# Designing a nanobody against an Aphidinae DUF4806 domain-containing protein

The target is a DUF4806 domain-containing protein from Aphidinae: MAQRMEIIESRLENIPSYDISNFNNNDSSLIDRDFNISLDNLIDLEIFEEKISGSKEFRTQLVNKLSYIGGKHVKAMVKRVMGKLFKDELLKDFSYTGKKGKKKFCSLGCTSVIFDAVKKQNKFQNSSQNEMEEIIKYVLAQAPFNLKRISDKNFSA

The starting nanobody, numbered sequentially rather than by an antibody scheme: QVQLQESGGGLVQAGGSLRLSCAASGRTFSIRTMGWFRQAPGKEREFVAAIRLSGGKTYDADSVKGRFAISRDNAKNTVYLQMNSLKPEDTAVYYCAALLRILDYDDPDAVDYWGQGTQVTVSS

Predicted starting complex, target first:
């Protein structure tokens, strides 16, 4: 548990930290920097979620770092943030409201972190939560299909 | 190894209030979530409320939202269920639950430890 959290925290510490007031319009290279938290299993999600719940400082740092991902519009930013936090191997087990047989994404601390990170962008501060929820629903719905396409490509009969 | 002891059940008139308590003992440092489920005669055990012990985030079933509130003391080994505006349909055996994880807090099959249950009866 502690060793796994140290690995996750190390990945988080590699995300660039910029003052949002200094962010300029042409800094798309910073948005595209190669970092991933890359949660791919329920055990790591449990650890991550417990850290979010138990440390206001950790949550604030996470929101700030994710806000720097940015995007051209809300849909692009939500998709990018989701892709940096989660792998499809994890997302396939979730639906937004927890349909039969799937876990609830809407009850995660990560969900509120995503909303706060998007709204921390000045141009998105008035974004509709319903719009962000619909984008998350779409990303979750695609995860099993993304994995099937990858699996079909890797199978060499 | 965890033992859960419920208290505070009883008979109450509709519109009244009760406060249930659940004290955890044993190897309690591993508990991540505590909560309450209930079971009416002839029904399956259903989720009522839960609290993450780290940070205190709470969850309520839609059927009790606004009427019931889960909380815990500073010792973090005791949780409470404040039940207000009680209705006859709230009549059930209420079970304390402890989970070693924070996901699946509303799934009775994910519960690691159960209390013995306390009867709550709401008369009209």
């Amino acid at each position: 548990m502690a060793q796994r959290m140290e690995i996750i925290e190390s990945r988080l510490e590699n995300i660039p930290s910029y003052d949002i007031s200094n962010f300029n319009n042409n800094d798309s290279s910073l948005i595209d920097r190669d970092f991933n938290i890359s949660l791919d299993n329920l055990i790591d999600l449990e650890i991550f979620e417990e850290k979010i719940s138990g440390s206001k400082e950790f949550r604030t740092q996470l929101v700030n770092k994710l806000s720097y991902i940015g995007g051209k519009h809300v849909k692009a930013m939500v998709k990018r943030v989701m892709g940096k936090l989660f792998k499809d191997e994890l997302l396939k087990d979730f639906s937004y409201t927890g349909k039969k047989g799937k876990k609830k994404f809407c009850s995660l601390g990560c969900t509120s972190v995503i909303f706060d990170a998007v709204k921390k962008q000045n141009k998105f501060q008035n974004s509709s939560q319903n719009e962000m929820e619909e984008i998350i629903k779409y990303v979750l719905a695609q995860a099993p299909f993304n994995l099937k396409r990858i699996s079909d490509k890797n199978f060499s009969a | 190894q965890v033992q859960l002891q419920e208290s505070g059940g009883g008979l109450v008139q509709a519109g009244g209030s009760l406060r249930l308590s659940c004290a955890a003992s044993g190897r309690t440092f591993s508990i991540r979530t505590m909560g309450w489920f209930r079971q009416a005669p002839g029904k399956e055990r259903e989720f009522v409320a839960a609290i993450r012990l780290s940070g205190g985030k709470t969850y309520d079933a839609d059927s009790v939202k606004g009427r019931f509130a889960i909380s815990r003391d500073n010792a973090k080994n005791t949780v409470y269920l404040q039940m207000n505006s009680l209705k006859p349909e709230d009549t059930a055996v209420y079970y304390c639950a402890a989970l070693l994880r924070i996901l699946d807090y509303d799934d009775p099959d994910a519960v690691d430890y159960w209390g013995q249950g306390t009867q709550v009866t709401v008369s009209s």

All structures and binding outcomes here are computational predictions, not measurements.

## Round 1

Arg32Leu/Arg52Gly/Asp106Leu is predicted to make the binder far less potent. In the starting design, our first baseline, Arg32 in CDR1, Arg52 in CDR2 and Asp106 in CDR3 form salt bridges with the target's Glu50, Glu49 and Lys104, respectively. Arg52 also hydrogen-bonds to target Ser53. The variant has no reliable bound position, perhaps because it loses three charge pairs at once.

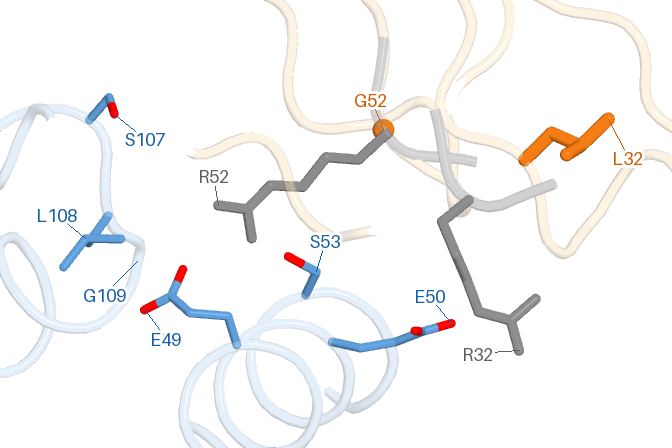
Arg52Gly and Arg32Leu on the baseline pose, with old side chains gray, new ones orange, and target residues including Glu49, Glu50 and Ser53 blue. Here and below, any dashes link polar atoms that lie close in one sampled model; a bond that most other predictions lack is treated as absent in the text.

## Round 2

For Arg101His/Leu103His, the computed verdict is strongly destabilizing for binding. The binder's Arg101 only grazes target Glu46, but Leu103 rests against target Leu45 and Glu46 and hydrogen-bonds to the latter through its backbone. No convincing complex emerges. Polar histidine may be a poor substitute for leucine beside a hydrophobic residue.

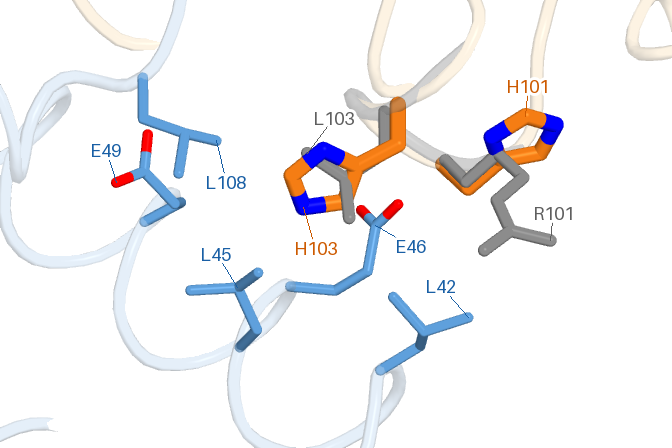
Leu103His and Arg101His on the baseline pose, near target Leu45 and Glu46.

## Round 3

Arg52Met/Arg101Ile is modelled as highly unfavorable against the target. Methionine cannot reproduce Arg52's salt bridge to target Glu49, and isoleucine removes a positive charge near target Glu46. The variant's placement is uncertain, but two greasy replacements plausibly suit this acidic helix poorly.

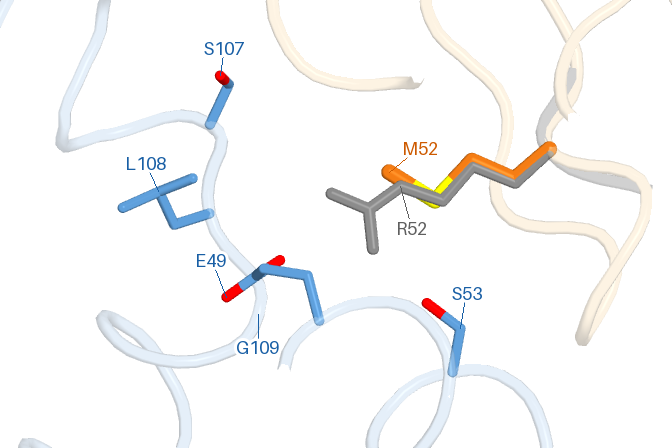
Arg52Met on the baseline pose, near target Glu49 and Ser53.

## Round 4

Ser54Tyr/Leu103Asn/Tyr105Gln leaves the binder with much weaker predicted binding. Ser54 only brushes target Glu50, Ser53 and Gly54, while Leu103 lies against target Leu45 and Glu46, and Tyr105 against target Ser107. Lost CDR3 packing or crowding at position 54 could be responsible, but there is no dependable pose to tell them apart.

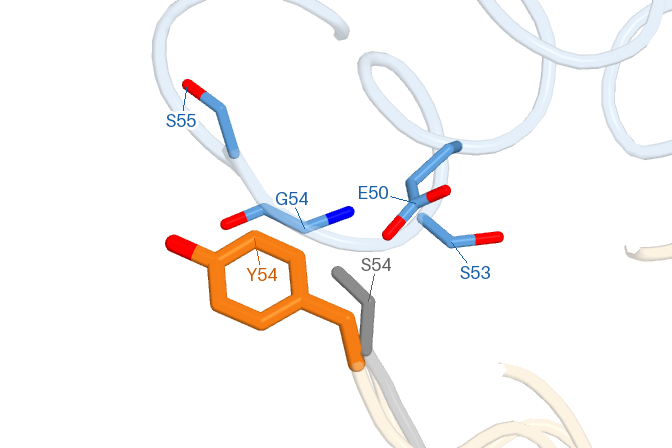
Ser54Tyr on the baseline pose, near target Glu50, Ser53 and Gly54.

## Round 5

The variant Phe29Asp/Ser54Ile/Leu100Lys is computed to stabilize binding, and it becomes the baseline. Ile54 packs against target Glu50, which serine hardly reached. Even glutamate has a short hydrocarbon stem for a nonpolar neighbor to lean on.

Binder positions 29 and 100 make no consistent target contact before or after, so Ile54 is the most visible candidate, though it is not tested alone. Elsewhere, the binder's Arg101 settles against target Glu46, while Ile102 loses its packing with target Glu50 and Leu103 its backbone hydrogen bond.

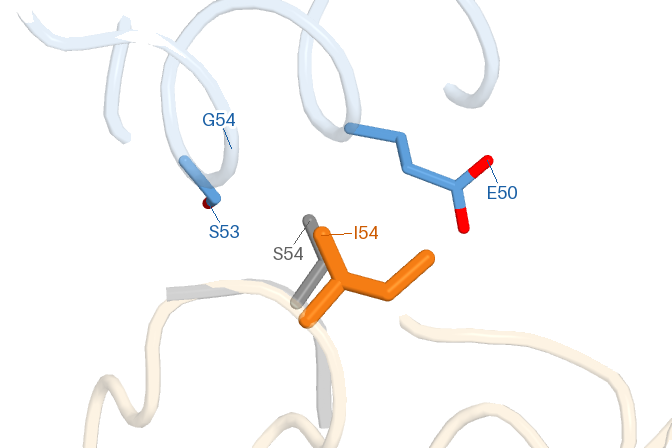
Ser54Ile beside target Glu50, Ser53 and Gly54.

## Round 6

Against this target, Tyr59Met/Arg101Tyr is predicted to be very unfavorable. Tyr59 lies against target Ser107 and hydrogen-bonds to its backbone. Arg101 now packs and forms a salt bridge with target Glu46, although it also sits near the like-charged target Lys103. The variant cannot be placed reliably, which suggests that any relief from repulsion fails to repay the lost polar contacts.

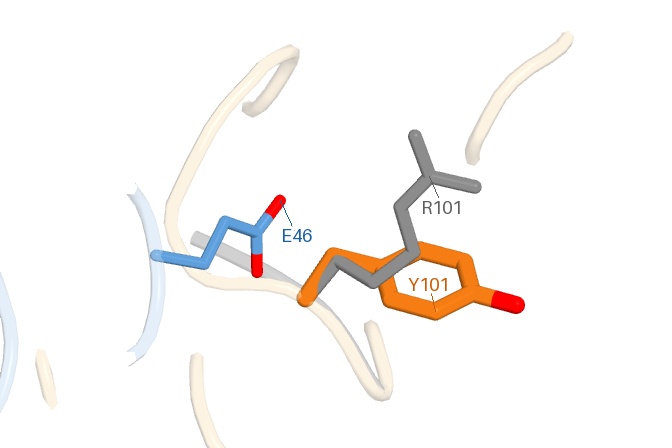
Arg101Tyr on the baseline pose, beside target Glu46.

## Round 7

Arg52Asn/Asp106Tyr renders the binder more potent in the prediction, and both changes are kept. Asn52 gives up the salt bridge to target Glu49 but retains a hydrogen bond to Ser53. Tyr106 trades the salt bridge with target Lys104 for packing against that lysine and a hydrogen bond to its backbone.

Nearby, the binder's Arg32 and Ile102 gain packing with target Glu50, and Ile54 with target Ser53. Tyr59 loses its hydrogen bond, and Ile102 its packing with target Glu46. Close fit can apparently make up for two salt bridges.

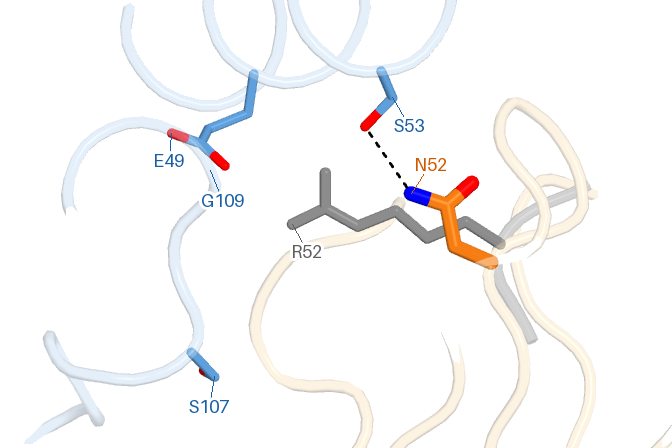
Arg52Asn beside target Glu49 and Ser53.

## Round 8

The predicted verdict on Asn52Arg/Ile54Ser/Tyr106Asp is a large loss of binding stability. These reversions restore the salt bridges to target Glu49 and Lys104, but sacrifice Ile54's packing against target Ser53 and Tyr106's against Lys104. At target Ser107, the binder's Tyr59 regains a hydrogen bond while Tyr105 loses one. The recovered charge pairs seem to be worth less than the packing.

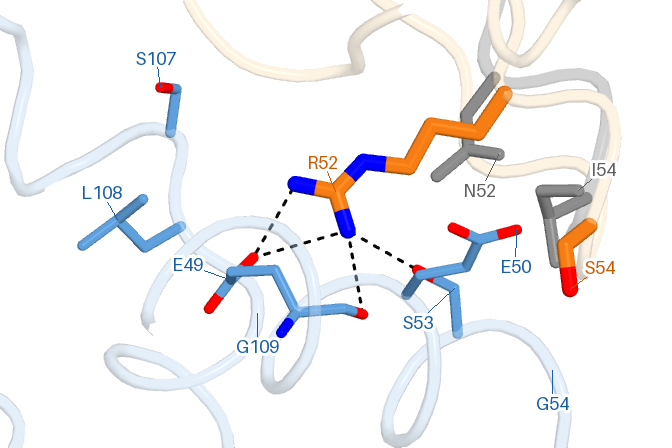
Asn52Arg and Ile54Ser beside target Glu49, Glu50 and Ser53.

## Round 9

Ile54Asn/Leu103Phe is computed to be strongly unfavorable. Asn54 swaps packing for hydrogen bonds with target Glu50 and Ser53. Phe103 still touches target Leu45 and Glu46 and also reaches Leu42, Lys103 and Leu108, but lacks leucine's backbone hydrogen bond to Glu46.

Elsewhere in the binder, Lys57, Arg101 and Ile102 gain contacts, while Arg32 loses packing and Asn52 its hydrogen bond. The contacts do not readily explain so large a drop.

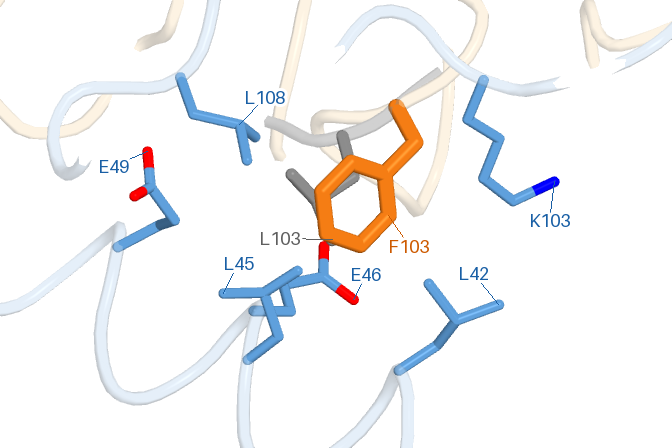
Leu103Phe among target Leu42, Leu45, Glu46, Lys103 and Leu108.

## Round 10

Asn52Arg/Ile54Ser is expected to make the binder far less potent. Arg52 regains its bonds to target Glu49, and Tyr59 its bond to target Ser107. However, Ser54 scarcely reaches the helix, and Arg32 stops packing against target Glu50. This repeats round 8 with Tyr106 retained, so that tyrosine cannot rescue the pair. Losing isoleucine's bulk is a plausible cause.

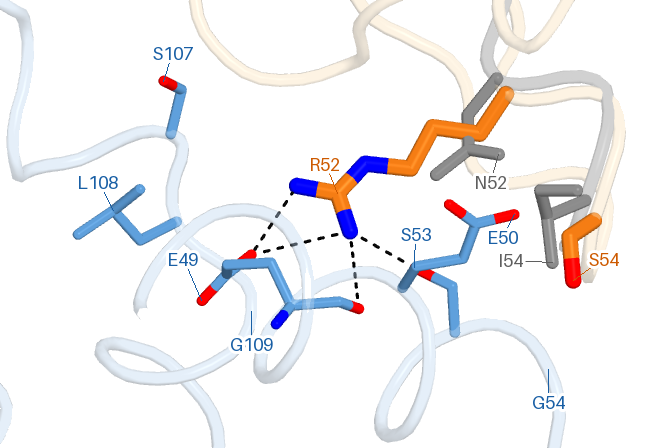
Asn52Arg and Ile54Ser near target Glu49, Glu50, Ser53 and Gly54.

## Round 11

Ile102Lys/Leu103Pro is modelled as severely destabilizing for binding. Both original residues hydrogen-bond to target Glu46 through their backbones, and together they cover target Leu45, Glu46, Glu49 and Glu50. No trustworthy pose remains. Proline has no backbone NH to donate and restricts loop shape, which may outweigh any attraction between lysine and the glutamates.

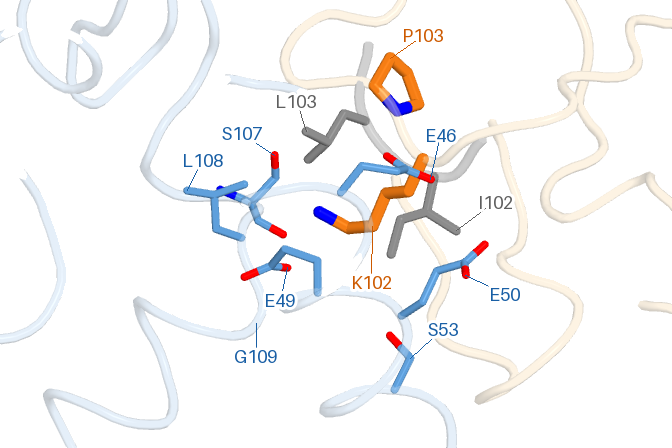
Ile102Lys and Leu103Pro on the baseline pose, near target Glu46, Glu49 and Glu50.

## Round 12

For Ile54Gln/Leu103Tyr/Tyr105Asp, the prediction is highly unfavorable. Ile54 and Leu103 supply nonpolar packing along the target helix, while Tyr105 both touches and hydrogen-bonds to target Ser107. The variant finds no clear binding position, possibly because all three replacements alter shape and add polarity.

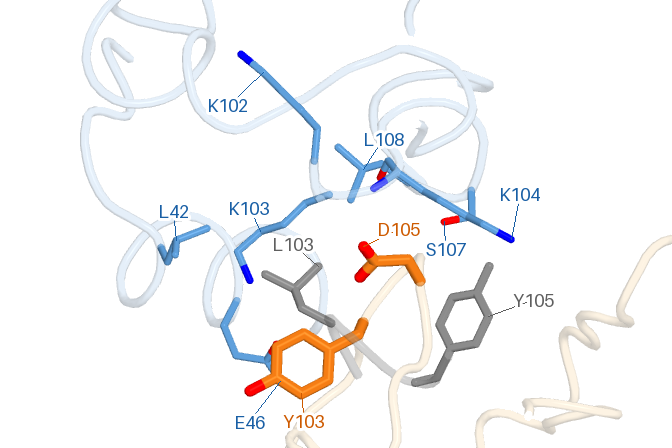
Leu103Tyr and Tyr105Asp on the baseline pose, near target Glu46, Lys103 and Ser107.

## Round 13

Arg101Asn/Ile102Tyr/Tyr105Leu sharply reduces the binder's predicted potency. In the baseline, Arg101 leans on target Glu46, Ile102 fits against target Glu49 and Glu50, and Tyr105 bonds to target Ser107. The new contacts are uncertain, but a ring may be too bulky at position 102, and leucine offers no hydrogen-bonding side chain at 105.

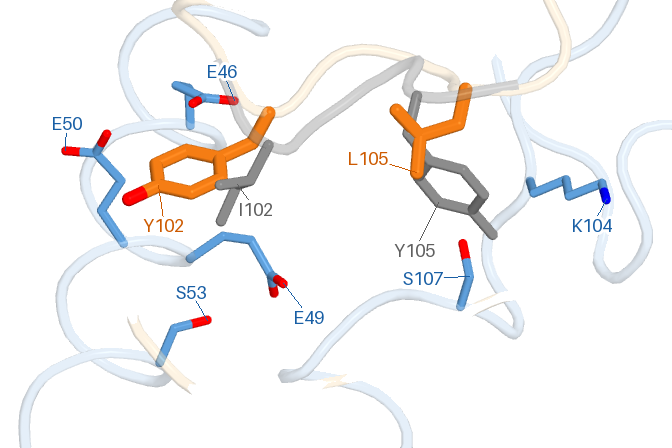
Ile102Tyr and Tyr105Leu on the baseline pose, near target Glu49, Glu50 and Ser107.

## Round 14

For Asn52His/Tyr106Asn, the modelled verdict is greatly destabilized binding. The changes replace Asn52, which hydrogen-bonds to target Ser53, and Tyr106, which lies along target Lys104 and bonds to its backbone. Both newcomers can form hydrogen bonds, yet no credible complex results. Reach and shape probably matter as much as having a polar group.

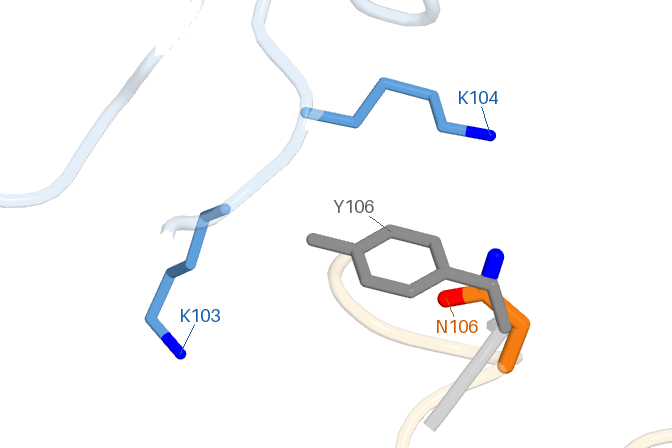
Tyr106Asn beside target Lys103 and Lys104.

## Round 15

Asn52Arg/Lys57Tyr is predicted to be favorable, and the pair joins the baseline. Arg52 keeps the hydrogen bond to target Ser53 and engages Glu49 through a salt bridge and a bond to its backbone. Where Lys57 only skimmed target Ser107, Tyr57 rests against target Ser53.

The binder's Ile54 shifts its packing from target Ser53 to Glu50 and bonds to Ser53 through its own backbone. Tyr59 recovers its bond to target Ser107, while Arg32 loses some packing. Arg52 also returned in rounds 8 and 10, alongside Ser54 and Lys57, so the neighboring residues appear to matter.

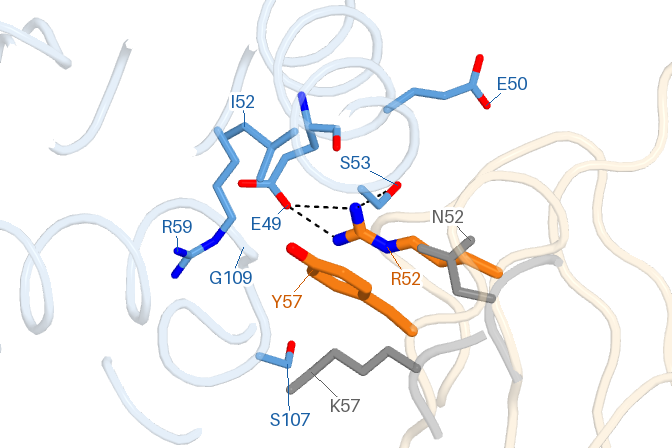
Asn52Arg and Lys57Tyr beside target Glu49, Ser53 and Ser107.

## Round 16

Arg52Asn/Ile102Ser makes the binder much less potent in the computation. Asparagine cannot keep the salt bridge to target Glu49, and serine lacks the bulk that Ile102 lays against target Glu49 and Glu50. The pose becomes unreliable. Since Asn52 was tolerated in round 7, suspicion falls on Ser102, although the surroundings differ.

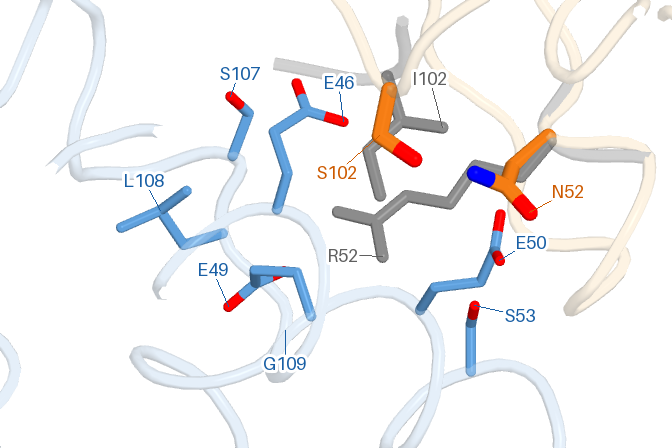
Arg52Asn and Ile102Ser on the baseline pose, near target Glu49, Glu50 and Ser53.

## Round 17

The variant Leu103His/Tyr106Glu is predicted to destabilize binding heavily. Leu103 now packs against target Leu45, Glu46 and Glu49, and Tyr106 against target Lys104. Glutamate could in principle pair with that lysine, but no dependable complex appears. Both changes plausibly give up useful nonpolar surface.

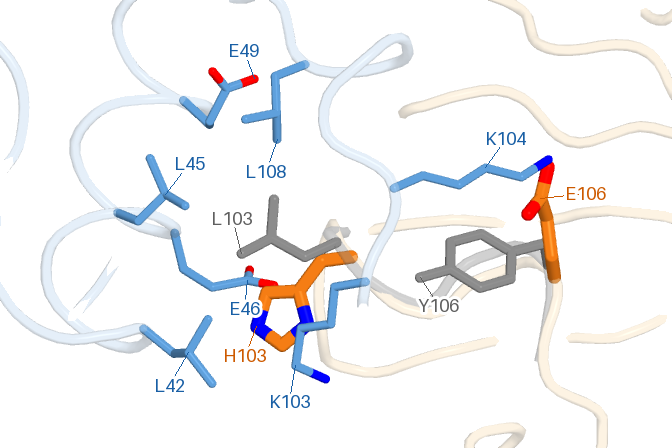
Leu103His and Tyr106Glu on the baseline pose, near target Leu45, Glu46 and Lys104.

## The resulting design

The best design comes from round 15, with far better predicted binding than the start and a confidently modelled interface. It carries Phe29Asp/Ser54Ile/Lys57Tyr/Leu100Lys/Asp106Tyr.

Its sequence: QVQLQESGGGLVQAGGSLRLSCAASGRTDSIRTMGWFRQAPGKEREFVAAIRLIGGYTYDADSVKGRFAISRDNAKNTVYLQMNSLKPEDTAVYYCAALKRILDYYDPDAVDYWGQGTQVTVSS

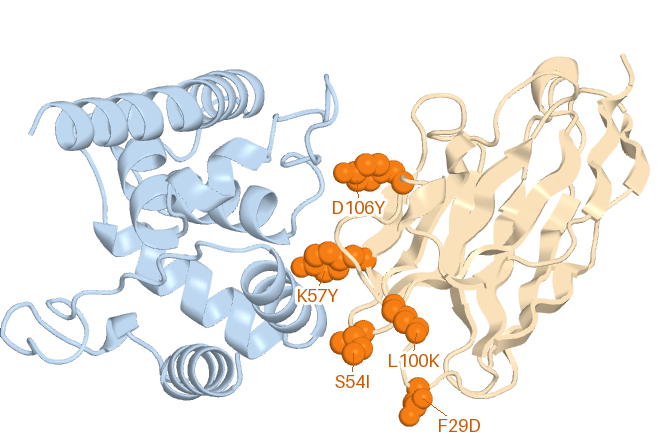
The final complex, with the target pale blue, the binder pale orange and side chains that differ from the start as orange spheres.

## What this target wants

The predictions favor a binder that packs against both the target's acidic helix, from Leu45 to Ser53, and its loop from Lys103 to Ser107. Because changes always come in groups, preferences at single positions are inferences.

Along the helix, they favor aliphatic Ile102 and Leu103 in CDR3, with backbones that bond to target Glu46, plus nonpolar Ile54 and aromatic Tyr57 in CDR2. The binder's Arg32, Arg52 and Arg101 pair with target Glu50, Glu49 and Glu46, respectively, though asparagine can also serve at 52.

At the loop, they favor the binder's acidic Asp104 opposite target Lys103, and tyrosines that both pack and hydrogen-bond: Tyr59 and Tyr105 with target Ser107, and Tyr106 with target Lys104.

They disfavor variants that put polar, aromatic or proline residues into the binder's 102–103 pair, return position 54 to a polar side chain, or replace the loop-facing tyrosines. Extra salt bridges or a wider spread of contacts do not by themselves improve predicted binding.